# Designing an antibody against a Pedobacter immunity protein

The target is an Immunity protein 35 domain-containing protein from Pedobacter, or possibly one domain of it. The site includes the acidic residues D31, D32 and E84, hydrophobic side chains such as F43, Y49 and I83, and nearby loops.

Target sequence: MRQLDLVTEELEAYLNEKYKYVDDSLVVLSDDTIDRGQYWLFFYINRKYLETNDLSDIIVGNAPIIINKLTGEKHTTGTVYSIEYYMNEYEKKLMR

Starting antibody Fv: VH: EVQLQQSGPDLVKPGASVKISCKTSGYLFNLIIIHWVKQSHGKSLEWIGGIDVADGTTSYNQKFKDKATMTVDKSSSTGYMELRSLTSEDSAVYYCTRARAWPGMEGILKYWGQGTLVTVSS VL: DIQMTQTTSSLSASLGDRVTITCSASQGIGTYLNWYQQKPDGTVKLLIYYANALQSGVPSRFSGSGSGTDYSLTISNLEPEDIATYYCQQGRNYPLTFGGGTKLEIK

Co-folded model of the target and the binder:
């Protein structure tokens, strides 16, 4: 529990270091976080869209982020396929 | 807190229509699908359909496509389901529930309303 | 359509017991299997999603397992508030479909 909260805050800070837009920020959607045992999968969106509810304000390319619980390594998924596809592909890498 | 608040119970006559409301709260309204589920007395749950709040796209269970119409009102963060041409077979508890509108998450019914009892009198 | 089957419609157990409820699908559904709890007052909550992921706020005594077509929900230390009906549901394909439910009673 506590470790997830810290990782969530660290991930959000990490994402915002690269996000250079005036009057906006990125928010990790902690309610959407998936725990797969060996890793977490995090979703995020921009705060402006959450506030305005206007589709013209939504970011694109906000691929979910996997964080390995043991190593802390980040892995960016994609937005083209289902979340199950990206989880399966990542898990294949864990098995090799 | 994510809450789904449904309209109260309805007693209606055969042949009439009823419109059930589902008011959602939370900052994720445009990121969800609102689903509707029927439960007849002593029976299992049946999926009626789902509506993507962002663009109004609907998917219906074929069994209910001629019975139910789903709509949303973005300004009030409220989903609606109208049931038409009511018969005794339509007497049930109806739930609204919501899922994240993301590929692979559309079928995870994460939060549920309290249910709305519809009774069709003879 | 994918049919979901819970062959046990009713189950009795004692407080503190380990209880397992099973569910099968008419075809492979991968990880797209969810479990719900419906209390006697009609309240429905998600317990488990993606076969084995625990929903936030659900006690750790609940767990899910299974793959392919066969799935189970386990309650490791039965408590009085666990009196409920439990439903499995596949989320892979529309129409979304539920099992018939398993009513859990405390002896």

H: and L: mark the binder's heavy and light chains, each numbered sequentially, and unprefixed residues are the target's. Every structure and binding verdict here is computed from a model, not measured. Each variant is built on and compared with the parent sequence, the best design so far.

## Around L29, D31, D32 and F43

Q: H:L28 rests against L29, while H:K110 forms salt bridges with D31 and D32. Compared with the parent sequence, does H:L28I with H:K110N improve predicted binding?

A: No, it declines sharply, and the complex cannot be modelled reliably. Losing the charge beside two aspartates is a plausible cause, but the substitutions' effects cannot be separated.

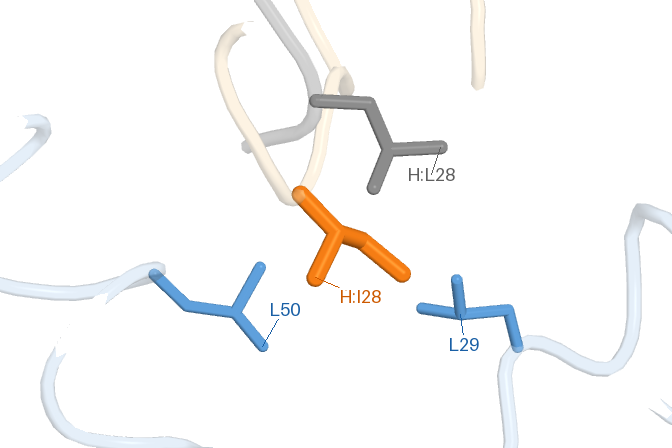
H:L28I near L29 and L50, with the old side chain gray, the new one orange and target residues blue. Each close-up shows one of several predicted models, with close polar atoms joined by dashes; the text follows the consensus of the predictions, so the two can differ.

Q: Does H:K110H alone, replacing that same salt-bridging lysine, improve predicted binding?

A: No, it makes it worse. Histidine holds no lasting contact, and H:Y111 loses its hydrogen bond to D31. Shorter and mostly uncharged, histidine probably serves this acidic patch poorly.

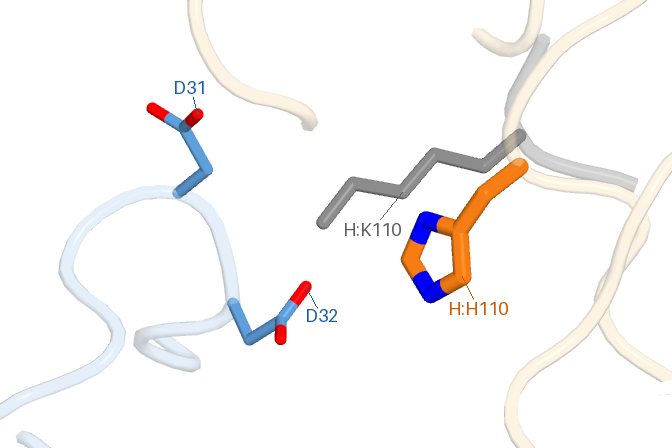
H:K110H beside D31 and D32.

Q: H:M105 lies against F43, and L:G30 only grazes E84. Is modelled binding tighter or looser after H:M105F with L:G30R?

A: Much looser, with no dependable pose. Either larger side chain might crowd the interface, but there are no contacts to show it.

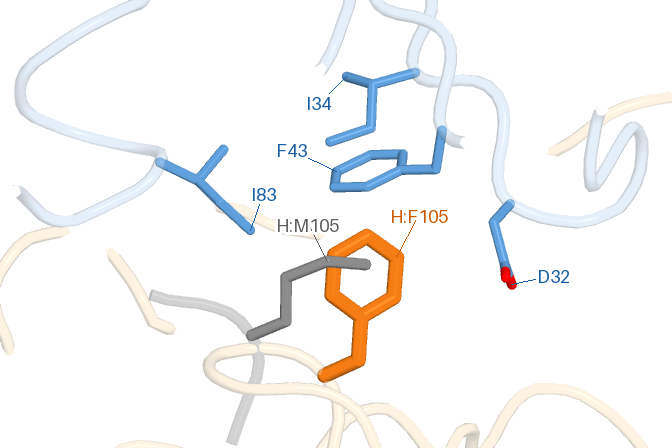
H:M105F near D32, I34, F43 and I83.

Q: H:W102 nestles against F43 and P64, and L:T31 hydrogen-bonds to E84. What is the expected outcome of H:W102F with L:T31N?

A: Probably diminished binding. Phenylalanine keeps F43 but trades P64 for L29 and D32. Asparagine only brushes E84 and N88, and L:Y32 also loses its bond to E84. Either the smaller ring or the lost bonds could be responsible.

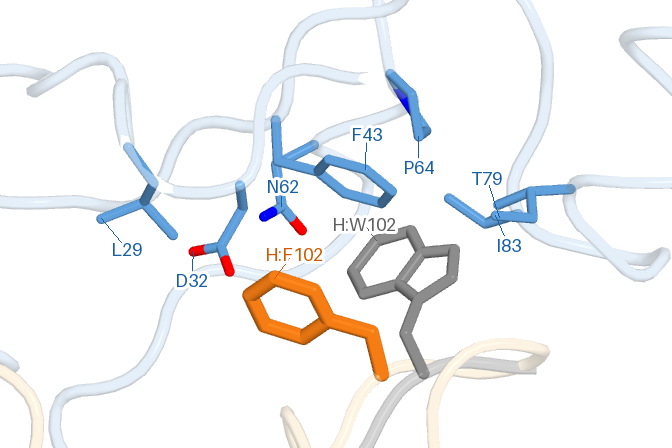
H:W102F among L29, D32, F43 and P64.

## CDR-H1, D32 and the E84 edge

Q: H:F29 makes only glancing contact with N53. Does the H:F29Q variant enhance predicted binding?

A: No, it reduces it. Glutamine is just as peripheral, yet H:K110 loses its salt bridge to D31. The phenylalanine may support the loop's shape from within.

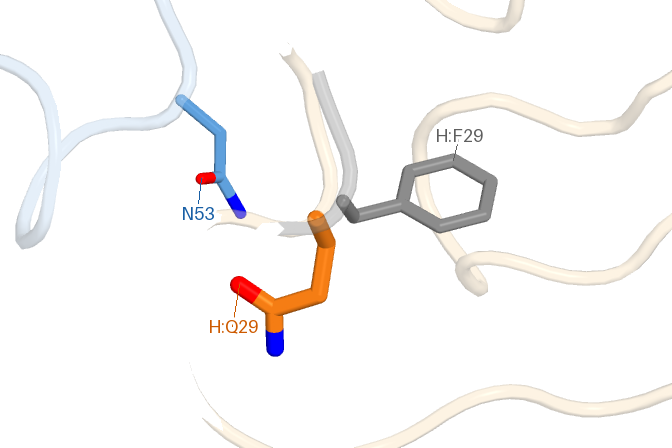
H:F29Q near N53.

Q: H:R100 forms a salt bridge with D32, and L:T31 bonds to E84. Is computed binding improved by H:R100G with L:T31L?

A: No, it falls steeply, and no trustworthy pose emerges. Both substitutions remove a polar side chain facing an acid, so either could be costly.

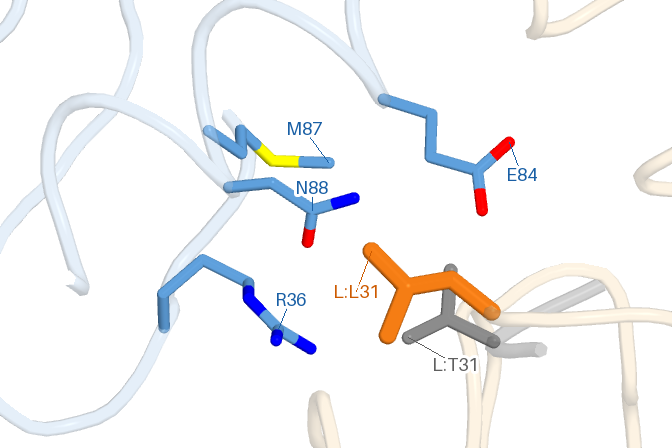
L:T31L near R36, E84, M87 and N88.

Q: H:Y27 touches L29 and L50, and H:L31 leans on Y49. Does H:Y27H with H:L31R improve predicted binding?

A: No, it makes it far worse, leaving the binder's placement uncertain. More polar side chains probably suit this hydrophobic patch badly, though neither is tested alone.

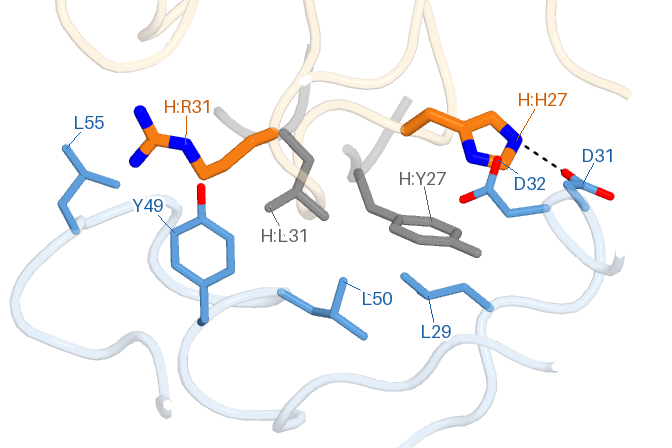
H:L31R and H:Y27H near L29, Y49, L50 and L55.

Q: H:N30 hydrogen-bonds to N53, and L:G30 skims E84. Is predicted binding tighter or looser after H:N30I with L:G30A?

A: Neither, really, so the parent sequence stays. Isoleucine sits against Y49 and N53, while alanine remains marginal. H:K74 gains a bond to the N53 backbone, and L:T31 loses its backbone bond to E84. Gains and losses may cancel.

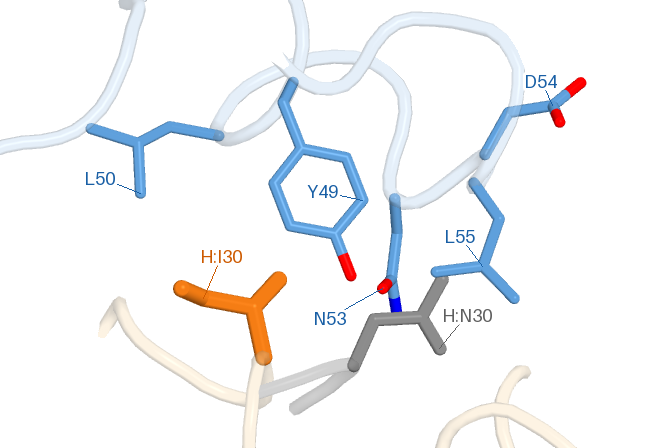
H:N30I near Y49, N53 and L55.

## CDR-L2 beside D35 and R36

Q: L:A53 scarcely reaches D35. What is the expected outcome of L:A53S?

A: Probably improved binding, and this variant becomes the parent sequence. Serine hydrogen-bonds to the D35 backbone and to R36. Elsewhere, H:L31 gains contact with I45 and H:K110 loses its D32 salt bridge. The small hydroxyl likely helps by engaging polar groups that alanine cannot.

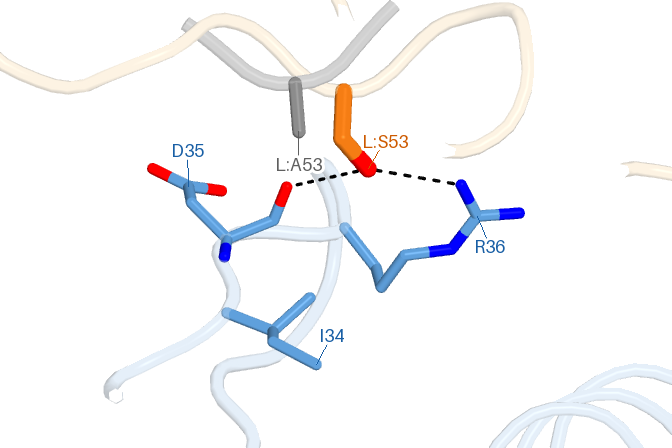
L:A53S beside I34, D35 and R36.

## CDR-H3 and its neighboring loops

Q: H:G104 lightly touches S82 and I83. Does the H:G104E variant enhance predicted binding?

A: No, it reduces it. Glutamate meets S82 and bonds to the I83 backbone, but H:P103 loses S82, H:W102 loses P64 and H:L31 loses I45. The added bulk may displace its neighbors.

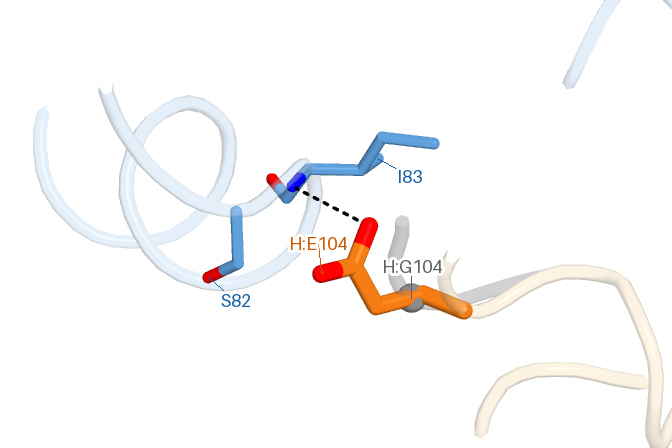
H:G104E beside S82 and I83.

Q: H:L31 now contacts I45 and Y49. Does H:L31F improve modelled binding over the parent sequence?

A: No, it declines. The ring touches Y49 and I58 but not I45, while H:N30, H:R100 and H:W102 lose close contact with N53, D32 and P64, respectively. Phenylalanine may be the wrong shape here despite being hydrophobic.

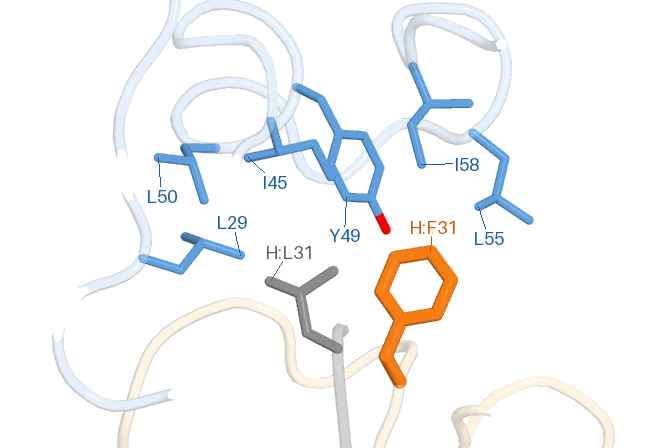
H:L31F among I45, Y49 and I58.

Q: H:P103 rests on S82 and shares a backbone hydrogen bond with I83. Does H:P103S improve predicted binding?

A: No, it makes it worse. Serine keeps both contacts, but H:W102 slips from P64, L:Y50 from I83 and H:L31 from I45. Proline's rigidity may hold the loop in a favorable shape.

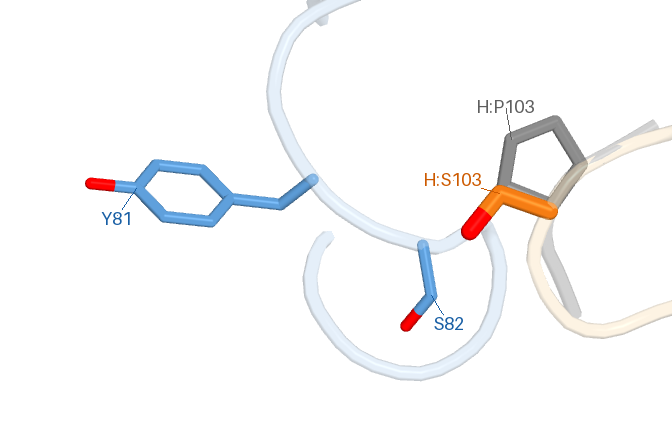
H:P103S beside Y81 and S82.

Q: H:W102 contacts F43 and P64, and L:N52 hydrogen-bonds to R36. Is computed binding tighter or looser after H:W102Y with L:N52S?

A: Tighter, and both substitutions enter the parent sequence. Tyrosine lies against F43 and I83, and serine keeps the R36 bond. CDR-H1 also resettles, with H:N30 reaching L55 and H:L31 exchanging I45 for I58. The overall fit may be better, but neither substitution can be credited alone.

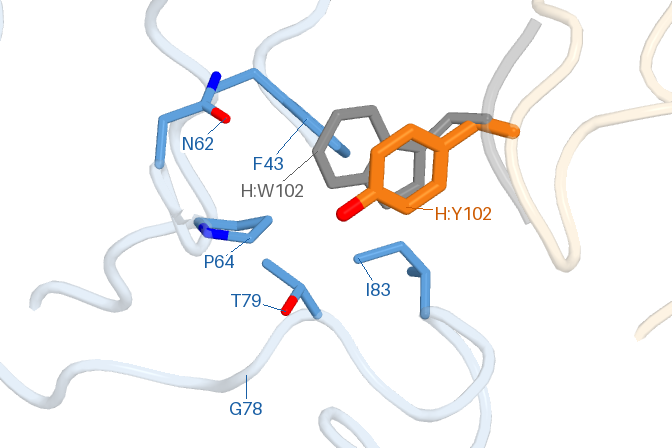
H:W102Y near F43, P64 and I83.

Q: H:L31 now touches Y49 and I58, and H:P103 still meets S82 and I83. What is the expected outcome of H:L31V with H:P103I?

A: Probably much diminished binding. The shorter valine loses I58, while isoleucine keeps proline's contacts. Lost reach and lost rigidity could both contribute, consistent with the earlier variants at these positions.

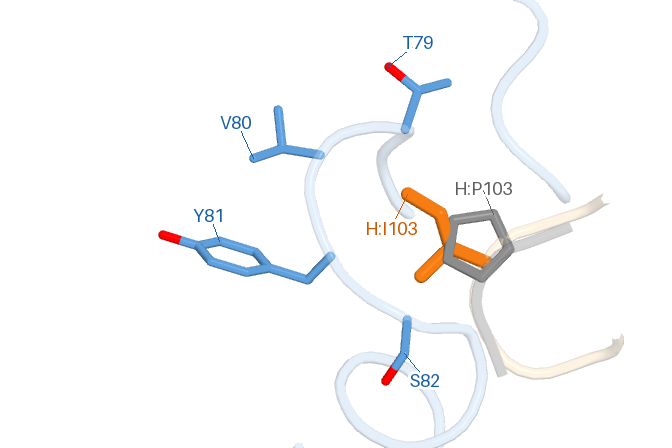
H:P103I beside Y81 and S82.

## The fringe of CDR-H2 and CDR-L2

Q: Neither H:T57 nor L:A51 consistently touches the target. Does the variant with H:T57D and L:A51V enhance predicted binding?

A: Yes, it does, and both are kept. Neither new residue holds a contact, H:K110 lies less closely against D31, and L:T31 loses its bond to E84. The contacts do not explain the gain.

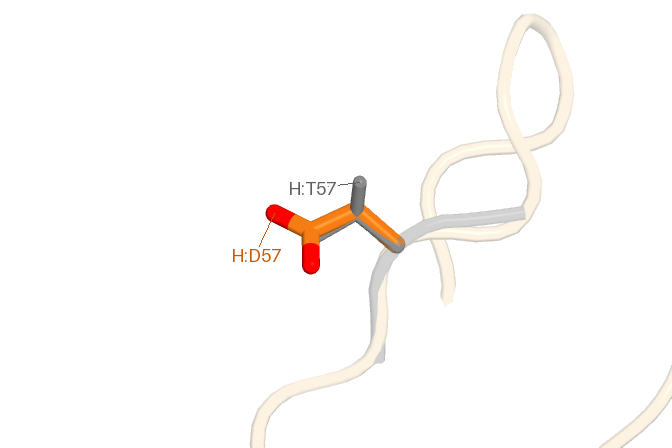
H:T57D, with no target residue close enough to be drawn.

## What the target wants

The best design carries H:T57D, H:W102Y, L:A51V, L:N52S and L:A53S. It is predicted to bind far better than the start, with a confidently modelled interface.

Final sequence: VH: EVQLQQSGPDLVKPGASVKISCKTSGYLFNLIIIHWVKQSHGKSLEWIGGIDVADGDTSYNQKFKDKATMTVDKSSSTGYMELRSLTSEDSAVYYCTRARAYPGMEGILKYWGQGTLVTVSS VL: DIQMTQTTSSLSASLGDRVTITCSASQGIGTYLNWYQQKPDGTVKLLIYYVSSLQSGVPSRFSGSGSGTDYSLTISNLEPEDIATYYCQQGRNYPLTFGGGTKLEIK

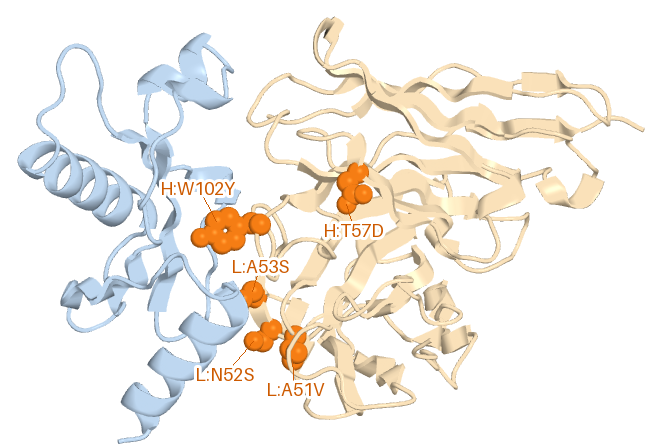
The final complex, with the target pale blue, the binder pale orange and the substituted side chains as orange spheres.

The predictions favor positive charge facing D31 and D32, supplied by H:K110 and H:R100, with H:Y111 bonding to D31. They favor small hydroxyl side chains beside D35 and R36, most clearly serine at L:53.

Hydrophobic contacts carry much of the rest: H:Y102 and H:M105 on F43, H:L31 on Y49 and I58, H:L28 on L29, and L:Y49 and L:Y50 across I34, I83 and M87. Leucine fares best among the residues tried at H:31, as does proline at H:103.

The single substitutions argue against weakening the charge at H:110, placing glutamate at H:104, putting a ring at H:31, or swapping H:F29 or H:P103 for a polar residue. A new contact helps less reliably when its neighbors lose theirs, so the predictions favor changes that fit the existing loops.